The target was an integron gene cassette protein from an unclassified Sphingomonas.

Target sequence: MLRGKNFATGSAGPILSEIAARVSKIAGPGAGDAFLYAEADDGWVAPFVFKDLAESVAYRMLEEDTLCAELSGEILNLWYSAPPDQKWNAVIMTVSGNTFDARFQYAEGWDESEDEADRCNRMVKAKFGDKPITYPTDPL

Starting nanobody binder, numbered sequentially: QVQLQESGGGLVQAGGSLRLSCVASGRISSNYNMVWFRQAPGKERKFVAAISPWGKRYAESVKGRFTISRDNAKNTVHLQMNSLKPEDTAVYYCHSRDGSPEDRYWGKGTQVTVSS

Here is the predicted structure of the unmutated complex.
């Protein structure tokens, strides 16, 4: 078994499945996909979860939420489980029903003038285009 | 909604230390990220350090010399800057995100000048 040679096909699968389940719970019920953008580093995580709705994309990471705290811990576990030569900077995941697709980004090309929120905004726009984004504190 | 105010900047000789503070006026959730950026004259703003509930992150150029910390009781984030170099000369800005990536706030900055 060549498990140690490819992080994505080896030890990542079970942890990614747990992450997908939590992302789905945080995103909430409904037909649309759930979307995760998360950055990680040694002792650091910055997760963002969105729900694709009919006419908008809704941000779903709520402060003081136990599910959000547990997701962050699982993302850190995923990061620590990667071999030293496969440490990723960001994970991008789409959860559709009972399936998910995940990919990793690595350090090259990151702009030091941006923070994690800037990078998240670009990934959301790449995924959803001009679809309006809503936040829990937006006025009705 | 939220206002951020930096303090603690000044003139210091190379090898010296400064402690920057960023005080938030208004409610900031316990799950927020607080970030320090710096900008030298004529250059792009650059990341320095960040703190969140889940950890701390540093630019390579400051790792081991700078320490970020948070005092939730005082709604304050600190940046302890040791072993300062002339290359650290910049306006230092604190930046906070309250919840979503769109609810972002900037301070007005504090000048740090390190003389050789």
């Amino acid at each position: 078994m060549l498990r140690g040679k490819n992080f994505a096909t080896g030890s990542a699968g079970p942890i990614l499945s747990e992450i997908a389940a939590r992302v789905s719970k945080i995103a909430g019920p409904g037909a649309g996909d759930a979307f995760l953008y998360a950055e990680a580093d040694d002792g650091w995580v910055a997760p963002f979860v969105f729900k694709d709705l009919a006419e908008s994309v809704a941000y779903r990471m709520l402060e003081e939420d136990t599910l959000c705290a547990e997701l962050s811990g699982e993302i850190l576990n995923l990061w620590y489980s990667a071999p030293p030569d496969q440490k990723w900077n960001a994970v991008i995941m789409t959860v559709s029903g009972n399936t998910f697709d995940a990919r990793f980004q690595y350090a090259e090309g990151w702009d030091e003038s941006e923070d994690e929120a800037d990078r998240c905004n670009r990934m959301v726009k790449a995924k959803f285009g001009d679809k309006p984004i809503t936040y829990p504190t937006d006025p009705l | 909604q939220v206002q951020l105010q930096e303090s603690g900047g000044g003139l210091v000789q190379a090898g010296g230390s400064l402690r920057l503070s960023c005080v938030a006026s208004g409610r900031i959730s316990s799950n927020y990220n607080m970030v320090w950026f710096r900008q030298a004259p004529g250059k792009e703003r650059k990341f320095v350090a960040a703190i969140s509930p889940w950890g701390k992150r540093y630019a390579e150029s400051v790792k081991g010399r700078f320490t970020i910390s948070r005092d939730n009781a005082k709604n304050t984030v600190h940046l302890q800057m040791n072993s300062l170099k002339p290359e650290d000369t910049a306006v230092y800005y604190c930046h906070s995100r309250d919840g979503s990536p769109e609810d972002r706030y900037w301070g007005k900055g504090t000048q740090v000048t390190v003389s050789s």

All structures and binding effects described here were computed, and none was measured.

## Trial 1: CDR1 and CDR3

Asn33Ile/Ser100Asn replaced the binder's Asn33, which hydrogen-bonded to target Glu116, and Ser100, which lay against target Tyr59 and Tyr135. The variant ranked worse than the starting design, which remained the template. No reliable pose emerged. Isoleucine's inability to keep the hydrogen bond may have contributed.

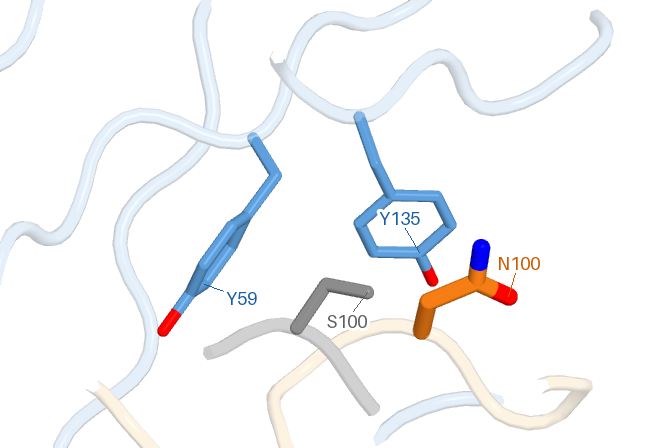
Ser100Asn beside target Tyr59 and Tyr135, with the old side chain gray, the new one orange and target residues blue. Dashes in these pictures mark polar contacts in a single prediction; only those that persist from model to model count as bonds in the text.

## Trial 2: CDR2 and CDR3

Before Trp54Glu/Gly55Val/Arg97Asn, the tryptophan contacted target Val45 and Ser72, the glycine grazed Gly43 and Trp44, and the arginine met Phe48 and paired with Glu116. Predicted binding was far weaker. The binder could not be placed confidently, but exchanging an aromatic ring for a carboxylate plausibly suited this acidic target poorly.

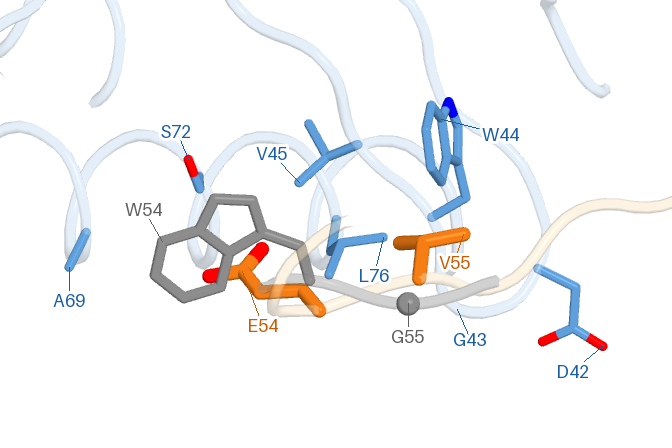
Trp54Glu/Gly55Val overlaid on the template pose, near target Gly43, Trp44, Val45 and Ser72.

## Trial 3: CDR3

Gly99Pro/Glu102Asp altered a glycine whose backbone bonded to target Tyr59 and a glutamate that bonded to Asn121 and touched Tyr135. The pair was predicted to be harmless, ranking about the same, and was not retained. Proline rested on target Phe48, Tyr59 and Tyr135, with a backbone hydrogen bond to the last, while the shorter aspartate made no lasting contact. Gains and losses may have cancelled.

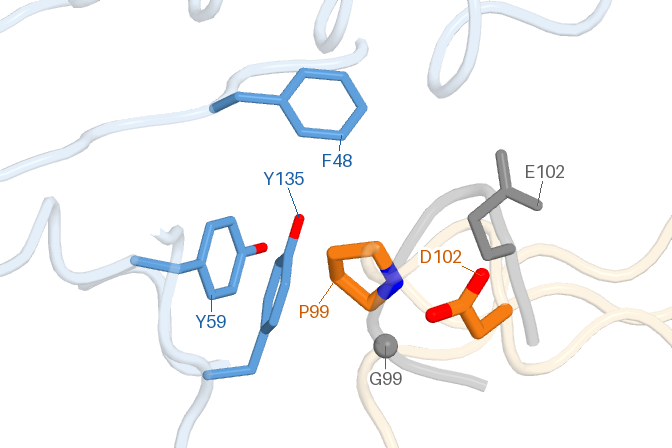
Gly99Pro/Glu102Asp with target Phe48, Tyr59 and Tyr135, the template overlaid on the new pose.

## Trial 4: CDR2 and CDR3

Gly55Asp/Pro101Leu/Glu102Asp changed the glycine beside target Gly43 and Trp44, a proline seated on Phe48, Tyr59, Ala117 and Tyr135, and the glutamate bonded to Asn121. This design ranked far worse and gave no dependable pose. Because Glu102Asp had been tolerated alongside Gly99Pro, the lost proline ring or the added acid at binder position 55 was the likelier cause.

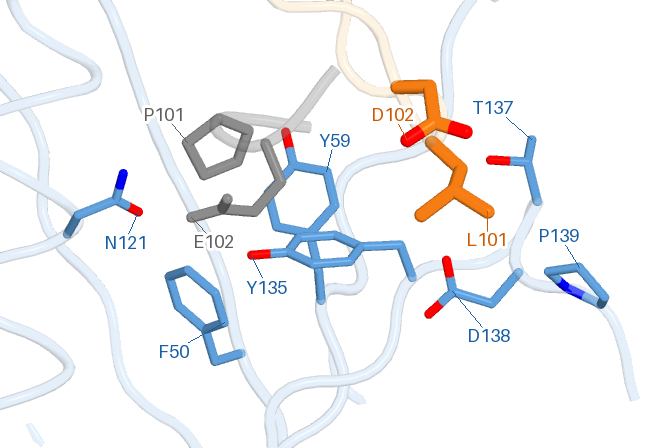
Pro101Leu/Glu102Asp overlaid on the template pose, near target Tyr59, Asn121 and Tyr135.

## Trial 5: CDR2 and CDR3

Ser52Asn/Arg97Ser/Ser100Asn replaced a serine against target Trp44, the arginine engaging Phe48 and Glu116, and the serine on Tyr59 and Tyr135. The variant was predicted to bind much more tightly and became the template. Binder Asn52 kept the Trp44 contact and added a hydrogen bond to the target's Val45 backbone. Ser97 only brushed the target, and Asn100 stayed on target Tyr135. The longer reach of Asn52 or relief of crowding at position 97 may have helped, although no mutation was isolated.

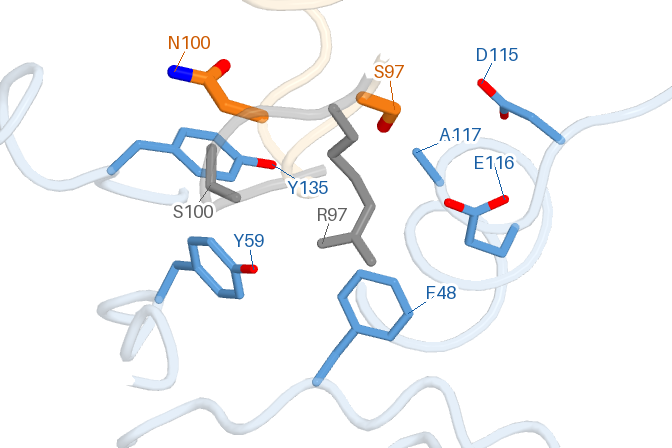
Arg97Ser/Ser100Asn with target Phe48, Tyr59, Glu116 and Tyr135.

## Trial 6: CDR1 and CDR2

Arg27Trp/Ser30Asn/Asn52Tyr affected an arginine on target Leu140, a serine grazing Glu64, and the asparagine engaging Trp44 and Val45. The combination was predicted to be very harmful. Its pose was uncertain, but tyrosine was possibly too large to fit where asparagine had bonded to the target backbone.

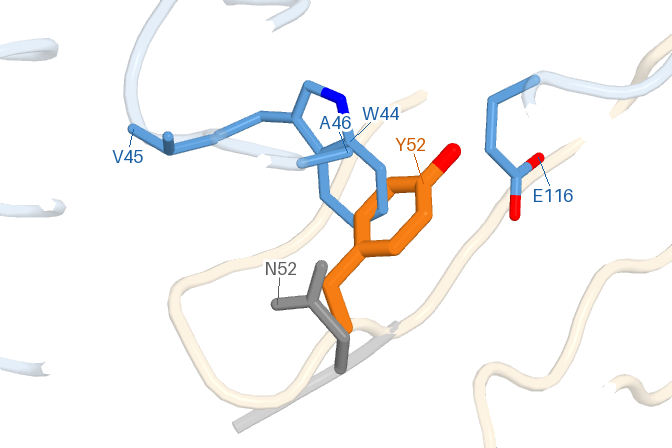
Asn52Tyr overlaid on the template pose, near target Trp44, Val45, Ala46 and Glu116.

## Trial 7: CDR2 and CDR3

Trp54Tyr/Gly99Pro exchanged a tryptophan now resting on target Pro47, Leu62 and Ser72, and a glycine only skimming Phe48, Tyr59, Ala117 and Tyr135. The design ranked better, and both mutations were carried forward. Tyrosine contacted target Pro47 and the helical Cys68, Ala69 and Ser72. Proline covered target Phe48 and Tyr59, and its backbone hydrogen-bonded to Asn121 and Tyr135. Either a better fit against the helix or a stiffer loop on the aromatic patch could explain the gain.

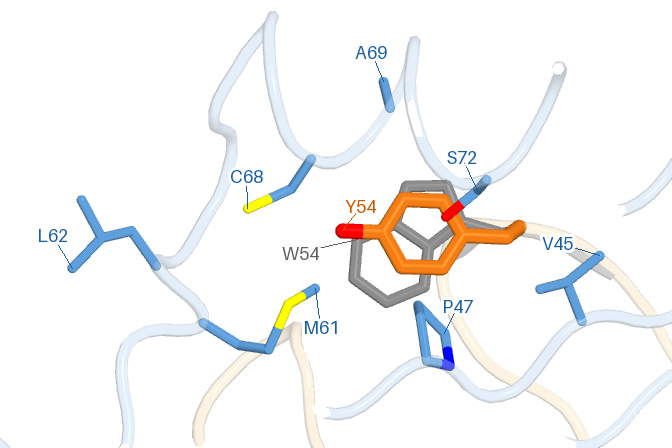
Trp54Tyr with target Pro47, Leu62, Cys68, Ala69 and Ser72.

## Trial 8: CDR3

Asp98Gly/Arg104Ser removed an aspartate lightly touching target Ala117 and an arginine that lay on Ala117 and formed a salt bridge with Asp118. Much weaker binding was predicted. Neither new residue held a contact, and the binder shifted, losing the backbone bond between its Phe47 and target Glu112. A missing charge pair or a looser loop could have been responsible.

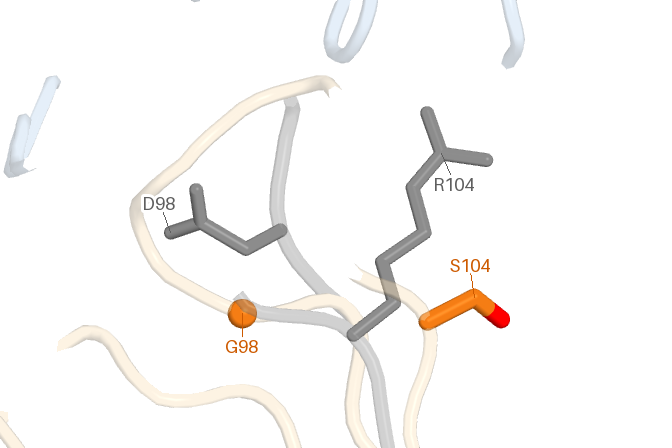
Asp98Gly/Arg104Ser, the template overlaid on the new pose, with no target residue near enough to draw.

## Trial 9: CDR2

Gly55Ile/Lys56Ile replaced the glycine next to target Gly43 and Trp44 and a lysine whose backbone bonded to that of Gly43. The variant ranked far worse, with no trustworthy pose. A branched side chain at binder position 55 may have obstructed this close approach of backbones.

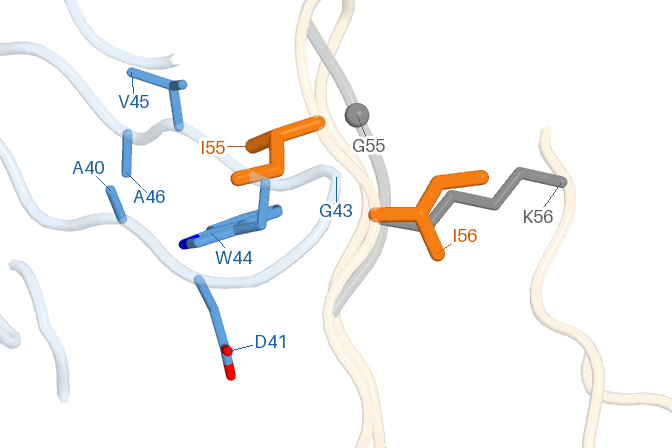
Gly55Ile/Lys56Ile overlaid on the template pose, near target Asp41, Gly43 and Trp44.

## Trial 10: CDR1 and CDR3

Arg27Met/Asn31Leu/Arg104Gly changed an arginine now without steady contacts, an asparagine touching target Glu63 and bonded to the Leu62 backbone, and the arginine paired with Asp118. The design was predicted to bind far more weakly and could not be positioned reliably. This second setback on removing binder Arg104 suggested that its salt bridge mattered, although other mutations accompanied it both times.

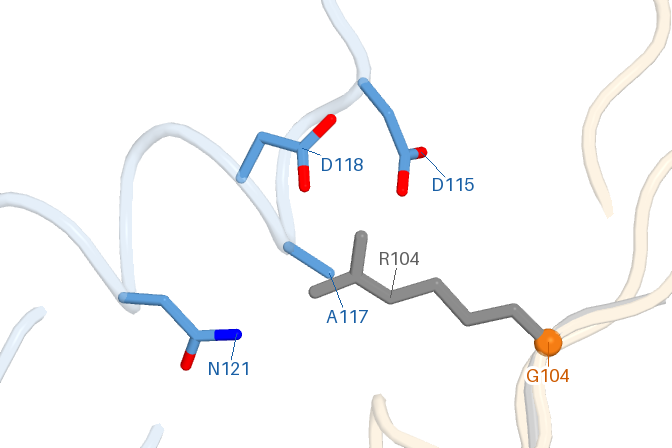
Arg104Gly overlaid on the template pose, near target Asp115, Ala117, Asp118 and Asn121.

## Trial 11: CDR1 and CDR2

Tyr32Asn/Lys56Thr altered a tyrosine with no stable target contact and the lysine bonded through its backbone to target Gly43. Predicted binding was stronger, making this the template. Threonine preserved the backbone bond, and asparagine also lacked a steady partner, so the contacts did not explain the improvement.

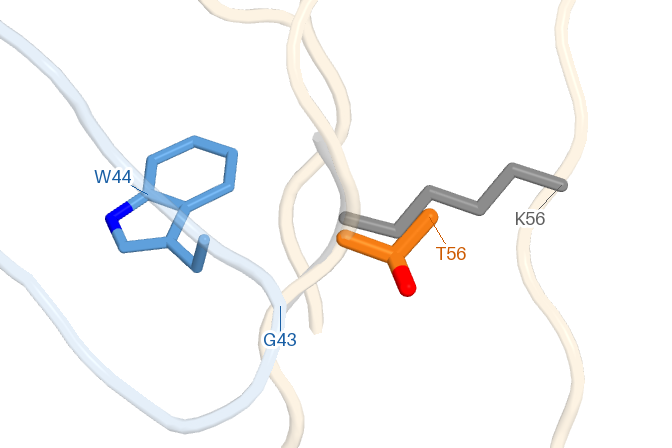
Lys56Thr with target Gly43 and Trp44.

## Trial 12: All three CDRs

Asn33Trp/Tyr54Ser/Asn100Met replaced the asparagine touching target Trp44 and bonded to Glu116, the tyrosine on Cys68, Ala69 and Ser72, and the asparagine on Tyr135. The result ranked far worse. Tryptophan and methionine reached more target surface, and serine bonded to the target's Val45 backbone. However, the helix contacts vanished, as did hydrogen bonds to target Glu116, Gly43 and Asn121. Added bulk apparently could not replace these interactions.

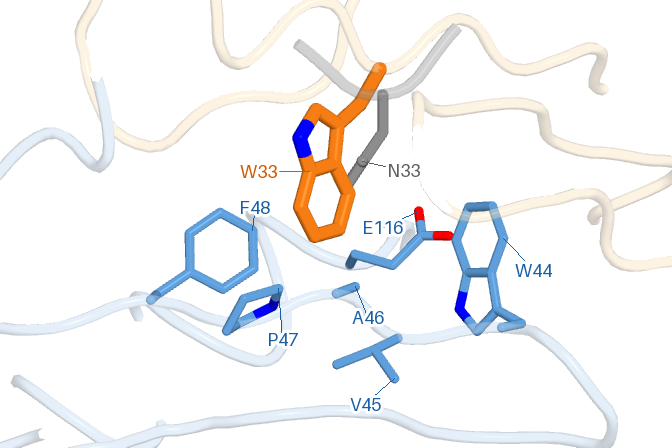
Asn33Trp with target Trp44, Ala46, Phe48 and Glu116.

## Trial 13: CDR3

His95Arg/Pro99Asn changed a histidine hydrogen-bonded to target Asp115 and the proline on Phe48 and Tyr59. Together they were predicted to be strongly harmful. Arginine formed a salt bridge with target Asp115, while asparagine kept the aromatic contacts but lost the backbone bond to Asn121. The new charge pair perhaps failed to offset arginine's bulk or the loss of proline's rigidity.

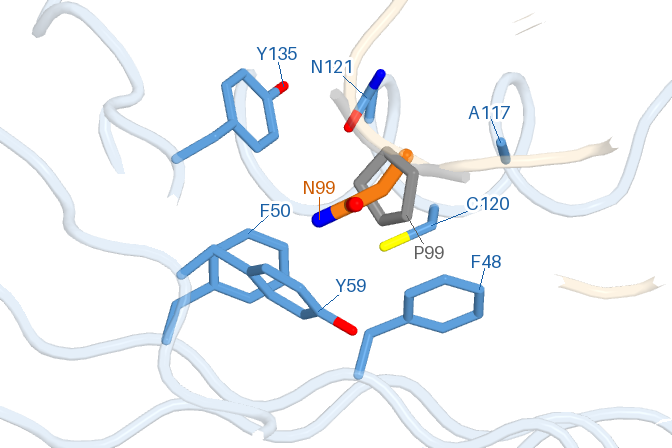
Pro99Asn with target Phe48, Tyr59, Asn121 and Tyr135.

## Trial 14: CDR3

Pro99Gly/Asn100Ser restored the starting residues in place of the proline on target Phe48 and Tyr59 and the asparagine on Tyr135. Predicted binding became far weaker. Glycine's backbone bonded to target Tyr59 instead of Asn121 and Tyr135, and serine made only glancing contact. The loop probably covered the aromatic patch less well.

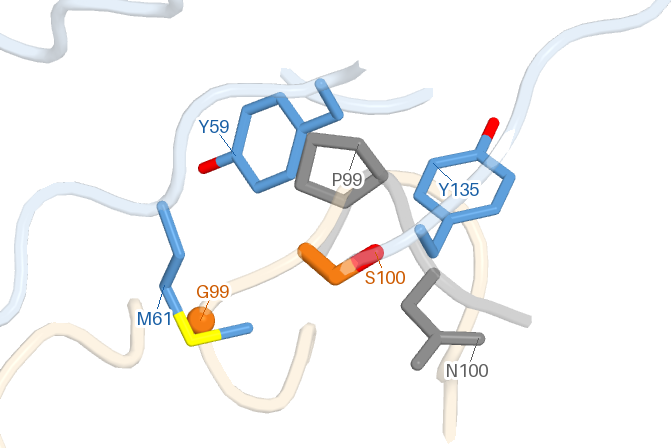
Pro99Gly/Asn100Ser with target Tyr59, Met61 and Tyr135, the template overlaid on the new pose.

## Trial 15: CDR1 and CDR3

Asn33Leu/Pro99Leu replaced the asparagine bonded to target Glu116 and the proline on Phe48 and Tyr59. The variant ranked worse and was not retained. Binder Leu99 additionally reached target Phe50 and Cys120, but hydrogen bonds to Glu116, Tyr135 and Gly43 were lost, along with a salt bridge to Asp41. Extra nonpolar contact seemingly did not repay these polar losses.

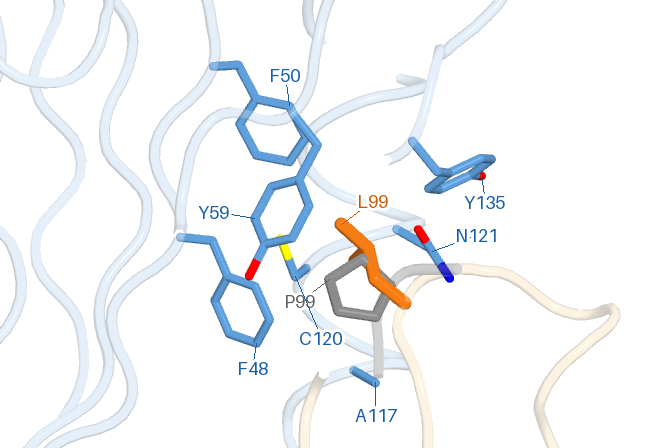
Pro99Leu with target Phe48, Phe50, Tyr59, Cys120 and Tyr135.

## Final design and target preferences

The best design came from trial 11. It carried Tyr32Asn/Ser52Asn/Trp54Tyr/Lys56Thr/Arg97Ser/Gly99Pro/Ser100Asn and ranked far better than the start, with a confidently predicted interface.

Final sequence: QVQLQESGGGLVQAGGSLRLSCVASGRISSNNNMVWFRQAPGKERKFVAAINPYGTRYAESVKGRFTISRDNAKNTVHLQMNSLKPEDTAVYYCHSSDPNPEDRYWGKGTQVTVSS

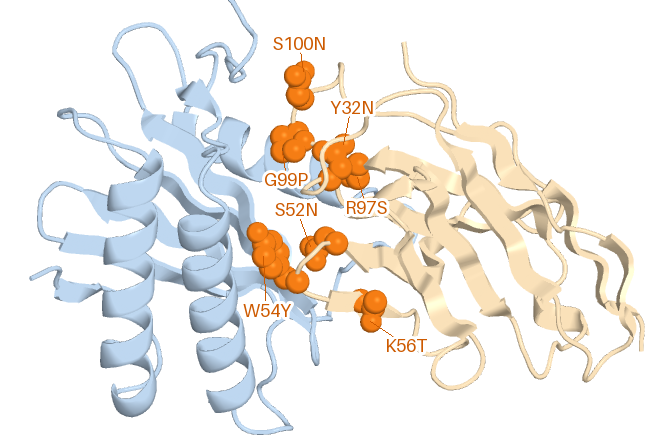
The final complex, with the target pale blue, the binder pale orange and side chains differing from the start as orange spheres.

The predictions favored a compact, rigid CDR3 tip, with binder Pro99, Asn100 and Pro101 covering target Phe48, Tyr59 and Tyr135. The target's acidic stretch was best met by polar or basic partners: binder Asn33 for Glu116, His95 and Ser97 for Asp115, and Arg104 for Asp118. In CDR2, they favored the small amide of Asn52 against target Trp44 and Val45, aromatic Tyr54 on the helix, glycine at 55, and Arg57 paired with target Glu39 and Asp41. Backbone bonds from binder Thr56 and Phe47 to target Gly43 and Glu112 supported this arrangement.

Although mutations were only tested in combination, the predictions argued against hydrophobic residues at binder position 33, bulk at 52, nonaromatic residues at 54, and replacement of Gly55, Pro99, Pro101 or Arg104.